The target is a DUF4376 domain-containing protein from Bacteroidota, possibly represented here by a single domain. Its binding site is a set of strands with exposed aromatic side chains, bordered by loops rich in acidic residues. All structures and binding effects described here are computed predictions rather than measurements.

Target sequence: MAENYIQYADGYQKDNIVEQDIAKAISDIQFMDDEHGAFWVSVITDDENVIEVNKDLSLSVIFEEQETKYQAGDWKEVAELYKLLLLEKFDEIALRIN

Starting minibinder, 92 residues: NKFEKLENKLKKAKDELLNGKISAEEFKDSWLKILKEYGVSEELIEIAKEFLDSIREKMEKLTPEDEKLRKAIKRKIEDFIKWLVKWYRASQ

The predicted pose of the binder on its target:
């Protein structure tokens, strides 16, 4: 059973998150400056699977300790990638961002 | 520089916690002392207290066999250190 959590841009962490928590995180960073407007979600299986996003839509995707940088086109794409992360569909994420 | 020193001190306490050398209460006390020493704002310290309480609760549930929970605790602490140092640096 995977452990998942979010680190919000304001420092708060929440476990066992759902898509609504992602939507909240996206909404919250719209009111922050670019330096502080970042959050990341982790899904812990046998490996750590992480996606960090910045306000400029740049992503750091870390699977198996390998980081892939990716520039999303809009927040809808970001939300879709996080949905896949929560569903543990890591290979689908990798195919989309490579 | 002082940001790397702060980060390293917080990480050292994390290692001591996860290796069983200090309790979750001792971990909280150590972090709060370090944060006060570096002049971290009261607002950030209150956020850190809430985080540290959440770690204590998770450590109470941790068993030697629960590798996923242990890994999640480790990562959560590392994520919080990254966030805290980023906000501390911006305040300087």
């Amino acid at each position: 059973m995977a452990e998942n959590y979010i680190q919000y841009a304001d420092g708060y962490q929440k476990d066992n998150i759902v898509e609504q928590d992602i939507a909240k995180a996206i909404s919250d960073i719209q009111f922050m400056d670019d330096e502080h407007g970042a959050f990341w979600v982790s899904v812990i299986t046998d490996d750590e699977n992480v996606i960090e996003v910045n306000k400029d839509l740049s992503l750091s995707v870390i699977f198996e300790e390998q980081e892939t940088k990716y520039q999303a086109g809009d927040w809808k794409e970001v939300a879709e990638l996080y949905k896949l992360l929560l569903l543990e569909k890591f290979d689908e994420i990798a195919l989309r961002i490579n | 520089n002082k940001f790397e020193k702060l980060e390293n001190k917080l990480k050292k306490a994390k290692d001591e916690l996860l290796n069983g050398k200090i309790s979750a209460e001792e971990f909280k006390d150590s972090w709060l002392k370090i944060l006060k020493e570096y002049g971290v704002s009261e607002e950030l310290i209150e956020i850190a207290k809430e985080f540290l309480d959440s770690i204590r609760e998770k450590m109470e549930k941790l068993t030697p066999e629960d590798e996923k929970l242990r890994k999640a605790i480790k990562r959560k602490i590392e994520d919080f250190i990254k966030w805290l140092v980023k906000w501390y640096r911006a305040s300087q």

The binder engages mainly through helix 4, which crosses target strand residues Tyr5, Gln13 and Trp40 and reaches the loops around Glu35 and Asp46. Helix 3 adds contacts alongside it.

The first design, K71N in helix 4, is predicted to leave the binder holding the target far less tightly. Lys71 rests against target Ile44 and hydrogen-bonds to the backbone of target Asp46. Asparagine, probably too short to reach, makes no stable contact, and binder Lys68 and Ala72 also lose touch with target Thr45 and Glu3. The starting design remains the current lead.

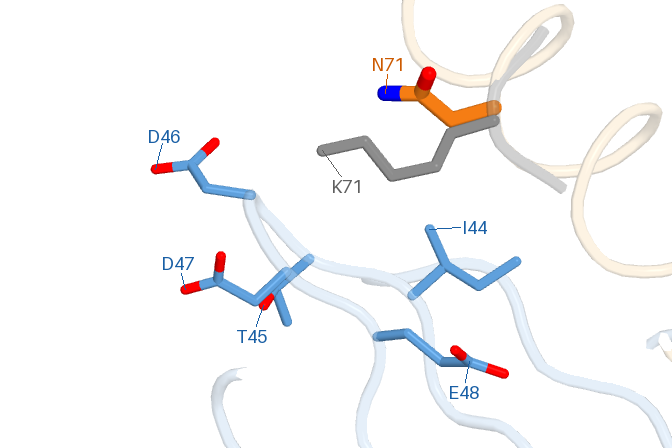
K71N beside target Ile44 and Asp46, with the old side chain in gray, the new one in orange and target residues in blue. Throughout, dashed lines are the polar contacts of just the one model drawn; some don't hold up in repeat predictions, and the text doesn't count them.

With K76L, the binder is expected to bind far less readily. Lys76 lies against target Tyr5 and Gln13, hydrogen-bonds to Gln13 and forms a salt bridge with Asp15. The variant cannot be placed reliably on the target, so the cause is uncertain, although a leucine side chain can supply neither polar interaction.

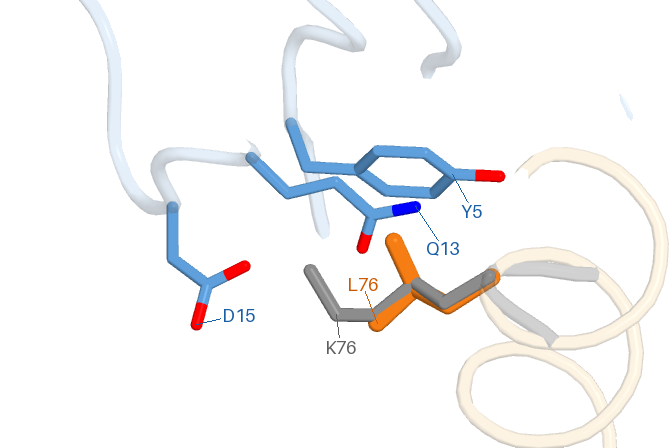
K76L, overlaid on the earlier design's pose, with target Tyr5, Gln13 and Asp15.

The computed effect of K82Y on binding is roughly neutral. Tyrosine preserves the lysine's contact with target Trp40 but gives up its salt bridge to target Glu52. Aromatic packing may make up for the lost charge pair. The current lead keeps Lys82.

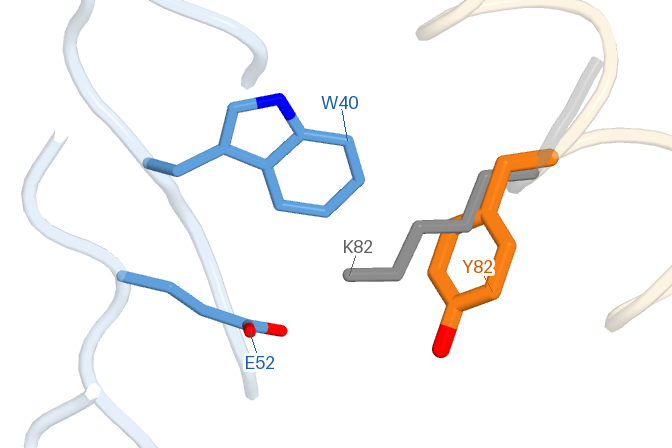
K82Y with target Trp40 and Glu52.

The E50Q variant keeps about the same predicted affinity and is not adopted. Glu50, in helix 3, touches target Tyr12, whereas glutamine finds no lasting partner. This contact appears to contribute little.

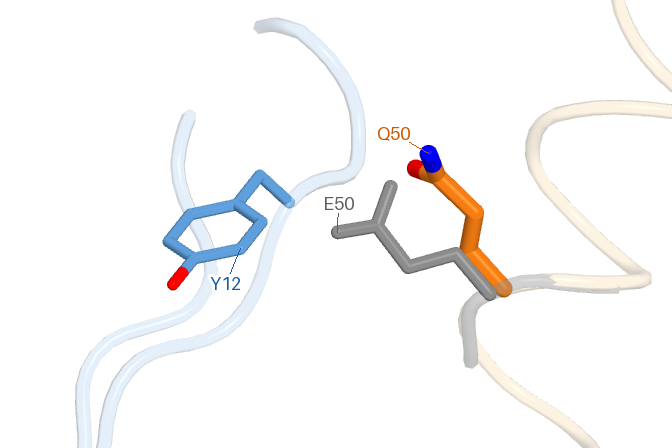
E50Q near target Tyr12.

K86E leaves the binder much more weakly bound in the prediction. Lys86 donates a hydrogen bond to the backbone of target Glu35. Glutamate cannot do so and makes no stable contact, and its negative charge is probably unwelcome beside this acidic loop. Farther along helix 4, binder Ala72 also separates from target Glu3.

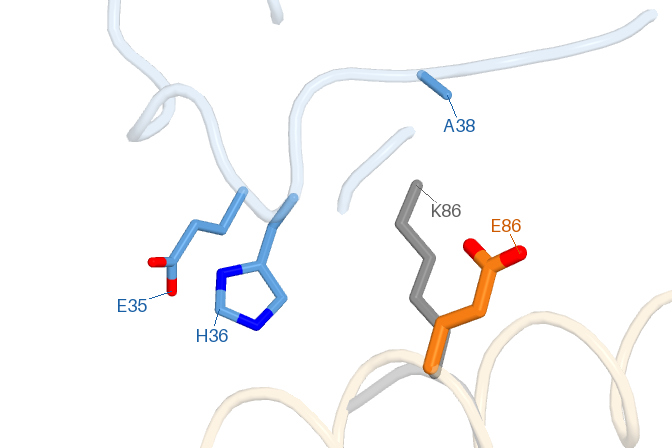
K86E with target Glu35, His36 and Ala38.

Carrying F80Y, the binder is predicted to bind less readily. Phe80 only grazes target Gln7, Gly11 and Gln13, while tyrosine settles against Gly11. Binder Lys74 gains a salt bridge to target Glu48 and binder Arg75 meets target Ile44 and Val50, but binder Asp79 loses its hydrogen bond to target Trp40. Accommodating the hydroxyl may shift the helix at a cost the new contacts do not repay.

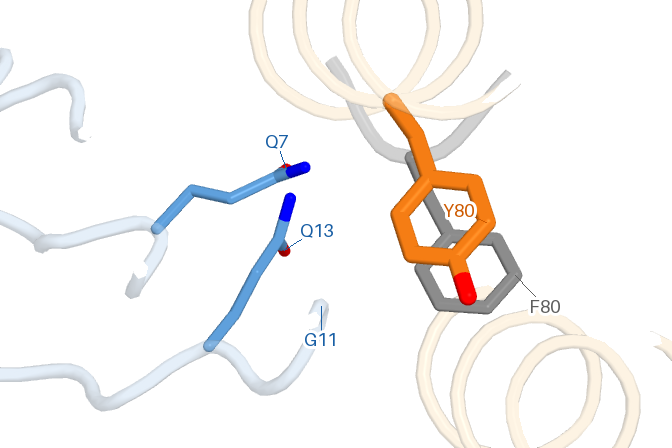
F80Y with target Gln7, Gly11 and Gln13.

The modelled effect of A90L is favorable for binding. Near the end of helix 4, Ala90 scarcely reaches target Glu35 and His36, whereas leucine packs against both. The larger nonpolar side chain probably covers loop surface that alanine leaves exposed. This design becomes the current lead.

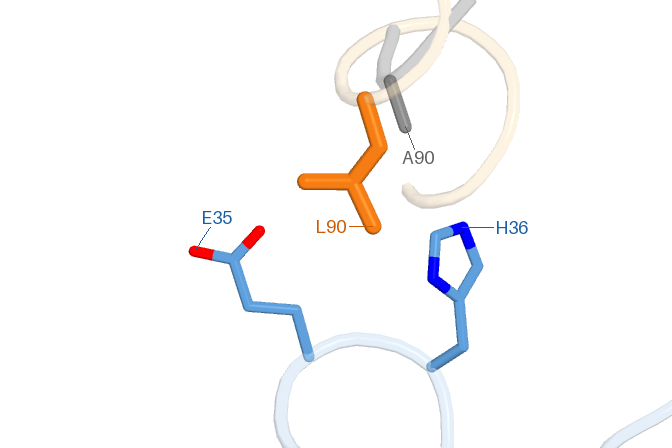
A90L with target Glu35 and His36.

The R75Y variant of this lead roughly keeps its predicted affinity. Arg75 contacts target Tyr5, Ile44 and Glu48, forming a salt bridge with the last. Tyrosine retains a backbone hydrogen bond to Tyr5 and lies against Ile44, Asp47 and Glu48, without the salt bridge. Binder Asp79 now sits close to the like-charged target Glu48, and binder Lys76 loses a hydrogen bond to target Gln13. These costs may cancel the new packing, and Arg75 stays.

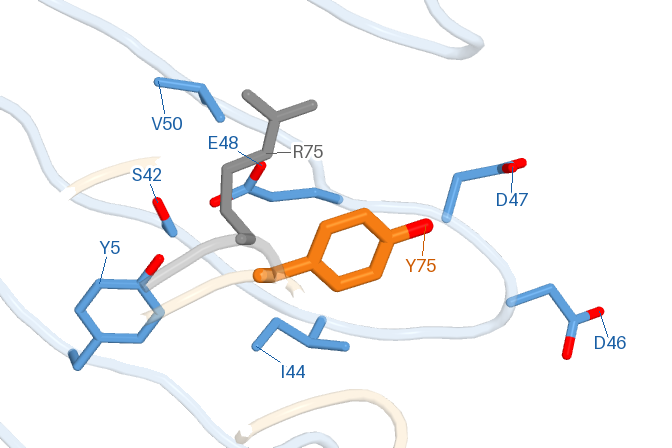
R75Y with target Tyr5, Ile44, Asp47 and Glu48.

D79V is predicted to leave the binder holding the target more tightly. In the current lead, Asp79 hydrogen-bonds to target Tyr5 and touches Trp40. Valine gives up that bond, packs against target Gln7 and Trp40, and makes a backbone hydrogen bond to Gln7. A compact nonpolar group seems to suit this aromatic patch, even though binder Ile47 and Glu50 lose contact with target Tyr12, and binder Lys71 with target Ile44. The current lead becomes D79V/A90L.

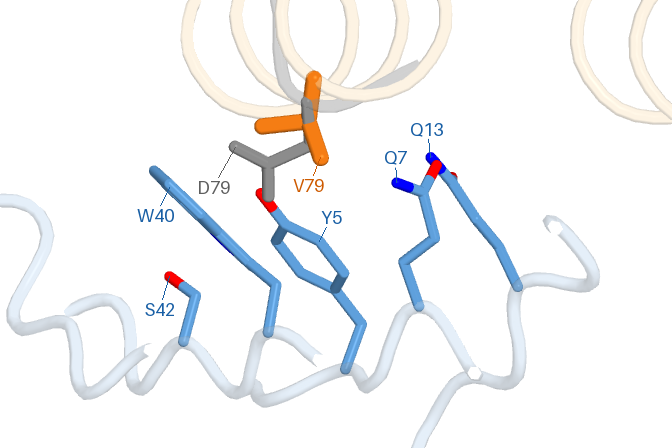
D79V with target Tyr5, Gln7 and Trp40.

With A72F, the binder is expected to bind much as before. Ala72 only brushes target Ile44, while phenylalanine spreads across target Glu3, Asn4, Tyr5, Asp15 and Ile44. Binder Arg75, Lys76 and Trp87 also gain interactions. The contacts do not explain the lack of benefit, and the mutation is set aside.

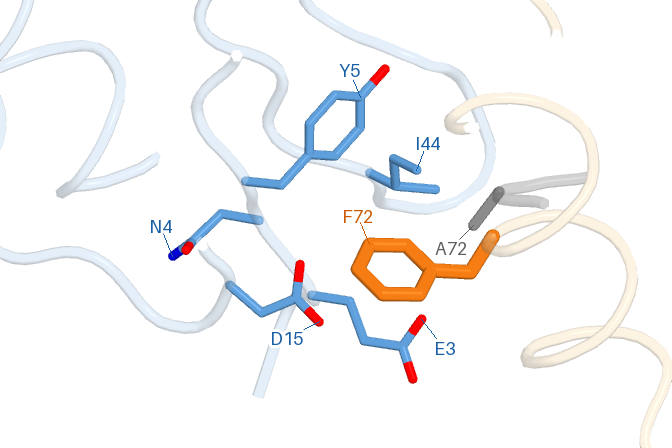
A72F with target Glu3, Asn4, Tyr5, Asp15 and Ile44.

For E50K, the computed effect on binding is about neutral. Neither glutamate nor lysine holds a target contact in this background, which probably explains why reversing the charge matters so little. The current lead is unchanged.

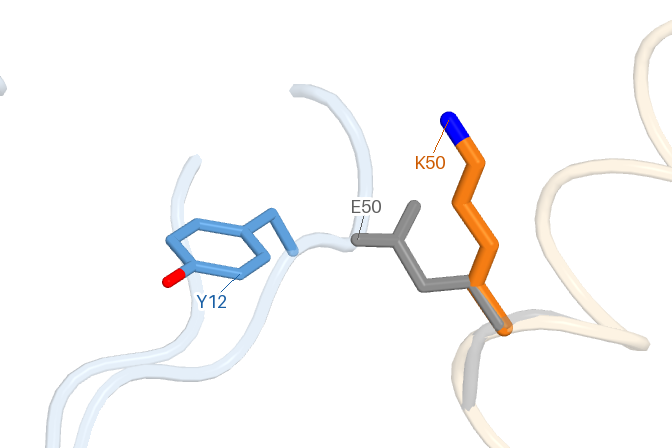
E50K near target Tyr12.

The A72P variant approximately retains its predicted affinity and is not carried forward. Proline turns alanine's glancing contact with target Ile44 into closer packing. Any benefit may be small, or offset by the strain that proline usually places on a helix.

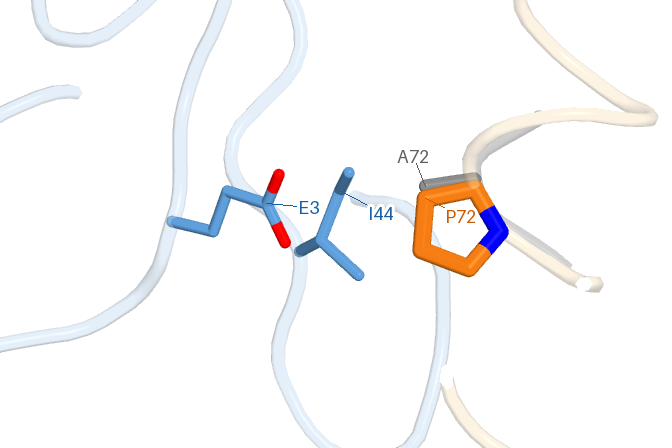
A72P with target Glu3 and Ile44.

K86M is expected to leave the binder less tightly bound. Methionine is nearly as long as lysine but cannot donate the hydrogen bond to the target Glu35 backbone, and it only skims Glu35 and His36. A hydrogen bond regained between binder Lys76 and target Gln13 does not compensate. Together with K86E, this suggests that the loop needs the lysine's charged amino group.

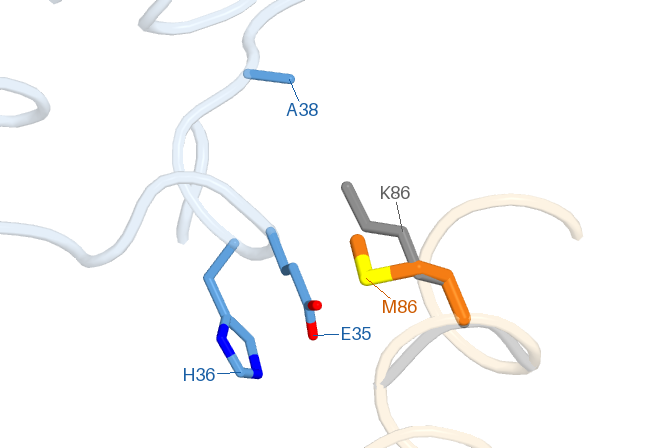
K86M with target Glu35, His36 and Ala38.

With V79N, the modelled binder binds far less readily. Asparagine keeps the backbone hydrogen bond to target Gln7 and the contact with Trp40, and it hydrogen-bonds to target Tyr5 as aspartate did. However, valine's packing against Gln7 disappears, as does the salt bridge from binder Lys82 to target Glu52, while binder Lys71 picks up target Asp47. A polar bond to Tyr5 appears to be a poor substitute for a close nonpolar fit.

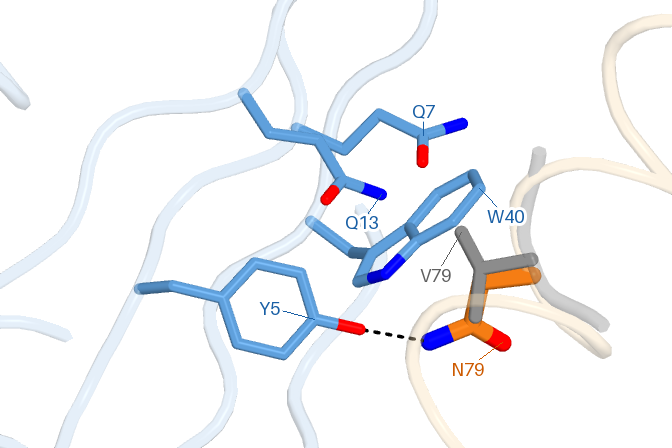
V79N with target Tyr5, Gln7 and Trp40.

The predicted effect of V79L on binding is strongly unfavorable. Leucine still touches target Trp40 but loses both the packing and the backbone hydrogen bond with target Gln7. Binder Arg75 loses its salt bridge to target Glu48, while helix 3 gains contacts with target Gly11 and Tyr12. The longer side chain probably changes how the binder sits, implying that shape matters here as well as hydrophobicity.

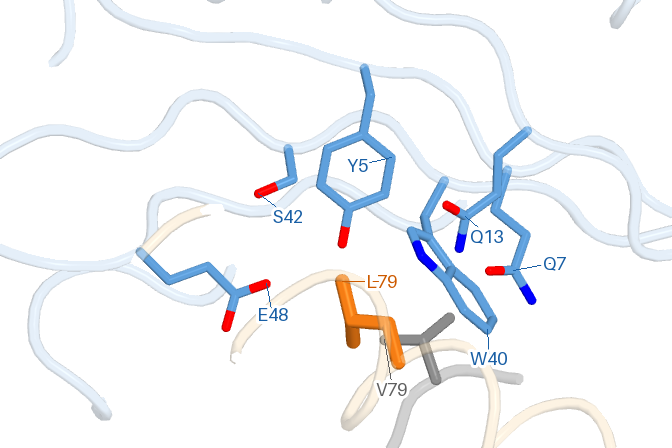
V79L with target Gln7, Trp40 and Glu48.

The W83F variant keeps essentially the same computed affinity. Phenylalanine covers target Asp10 and Gly11 as tryptophan does, but lacks its hydrogen bond to the backbone of target Ala9. Ring packing therefore seems to matter more than that bond. The current lead retains Trp83.

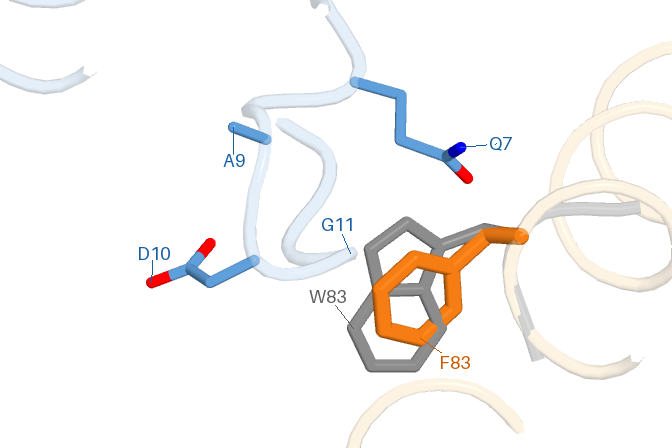
W83F with target Ala9, Asp10 and Gly11.

R75Y, now made in the D79V/A90L lead, is predicted to tighten binding. Here Arg75 contacts only target Glu48, with which it forms a salt bridge. Tyrosine trades that bridge for packing across target Ile44, Asp47 and Glu48, while binder Val79 gains contact with target Tyr5 and binder Lys82 with target Trp40. This design differs from the earlier, neutral R75Y design only at position 79. With valine there, removing the arginine no longer leaves a binder carboxylate near target Glu48, which plausibly lets the ring's packing pay off. The mutation is kept.

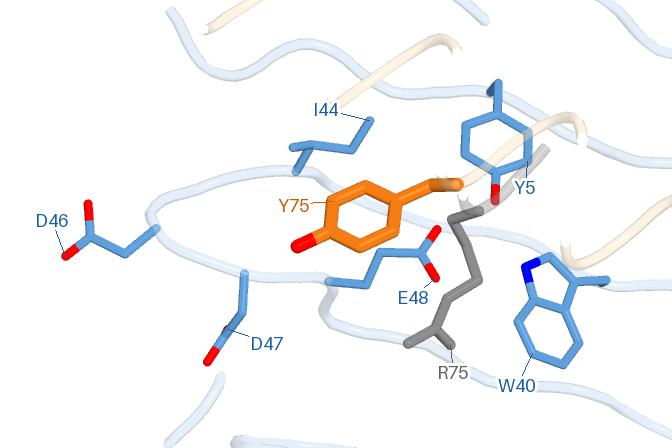
R75Y with target Tyr5, Trp40, Ile44, Asp47 and Glu48.

The best design overall is R75Y/D79V/A90L. It is predicted to bind far better than the starting design, and its interface is modelled with confidence.

Final sequence: NKFEKLENKLKKAKDELLNGKISAEEFKDSWLKILKEYGVSEELIEIAKEFLDSIREKMEKLTPEDEKLRKAIKYKIEVFIKWLVKWYRLSQ

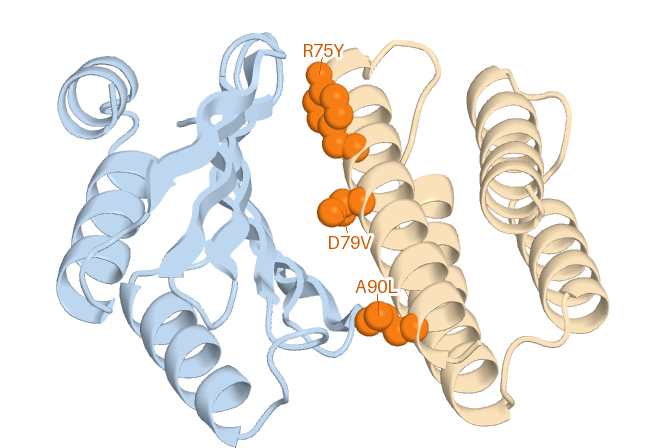
The final complex, with the target in pale blue, the binder in pale orange and the R75Y/D79V/A90L side chains as orange spheres.

Against this target, the predictions favor a helix that combines close packing with well-placed lysines. Binder position 79 does best with valine against target Tyr5, Gln7 and Trp40. With that valine present, tyrosine at 75 improves on arginine beside target Ile44, Asp47 and Glu48, and leucine at 90 extends the interface over target Glu35 and His36. Binder Lys71 and Lys86 appear to anchor the helix to the backbones of the acidic loops, while Lys76 engages target Gln13 and Asp15. Position 83 accepts tryptophan or phenylalanine, position 82 accepts lysine or tyrosine, and positions 50 and 72 tolerate the changes tried.

The predictions disfavor replacing the lysines at binder positions 71, 76 and 86, adding a hydroxyl to Phe80, and placing a polar or longer side chain at 79. They also suggest avoiding an uncompensated negative charge near target Glu48, and judging each side chain together with its neighbors on the helix.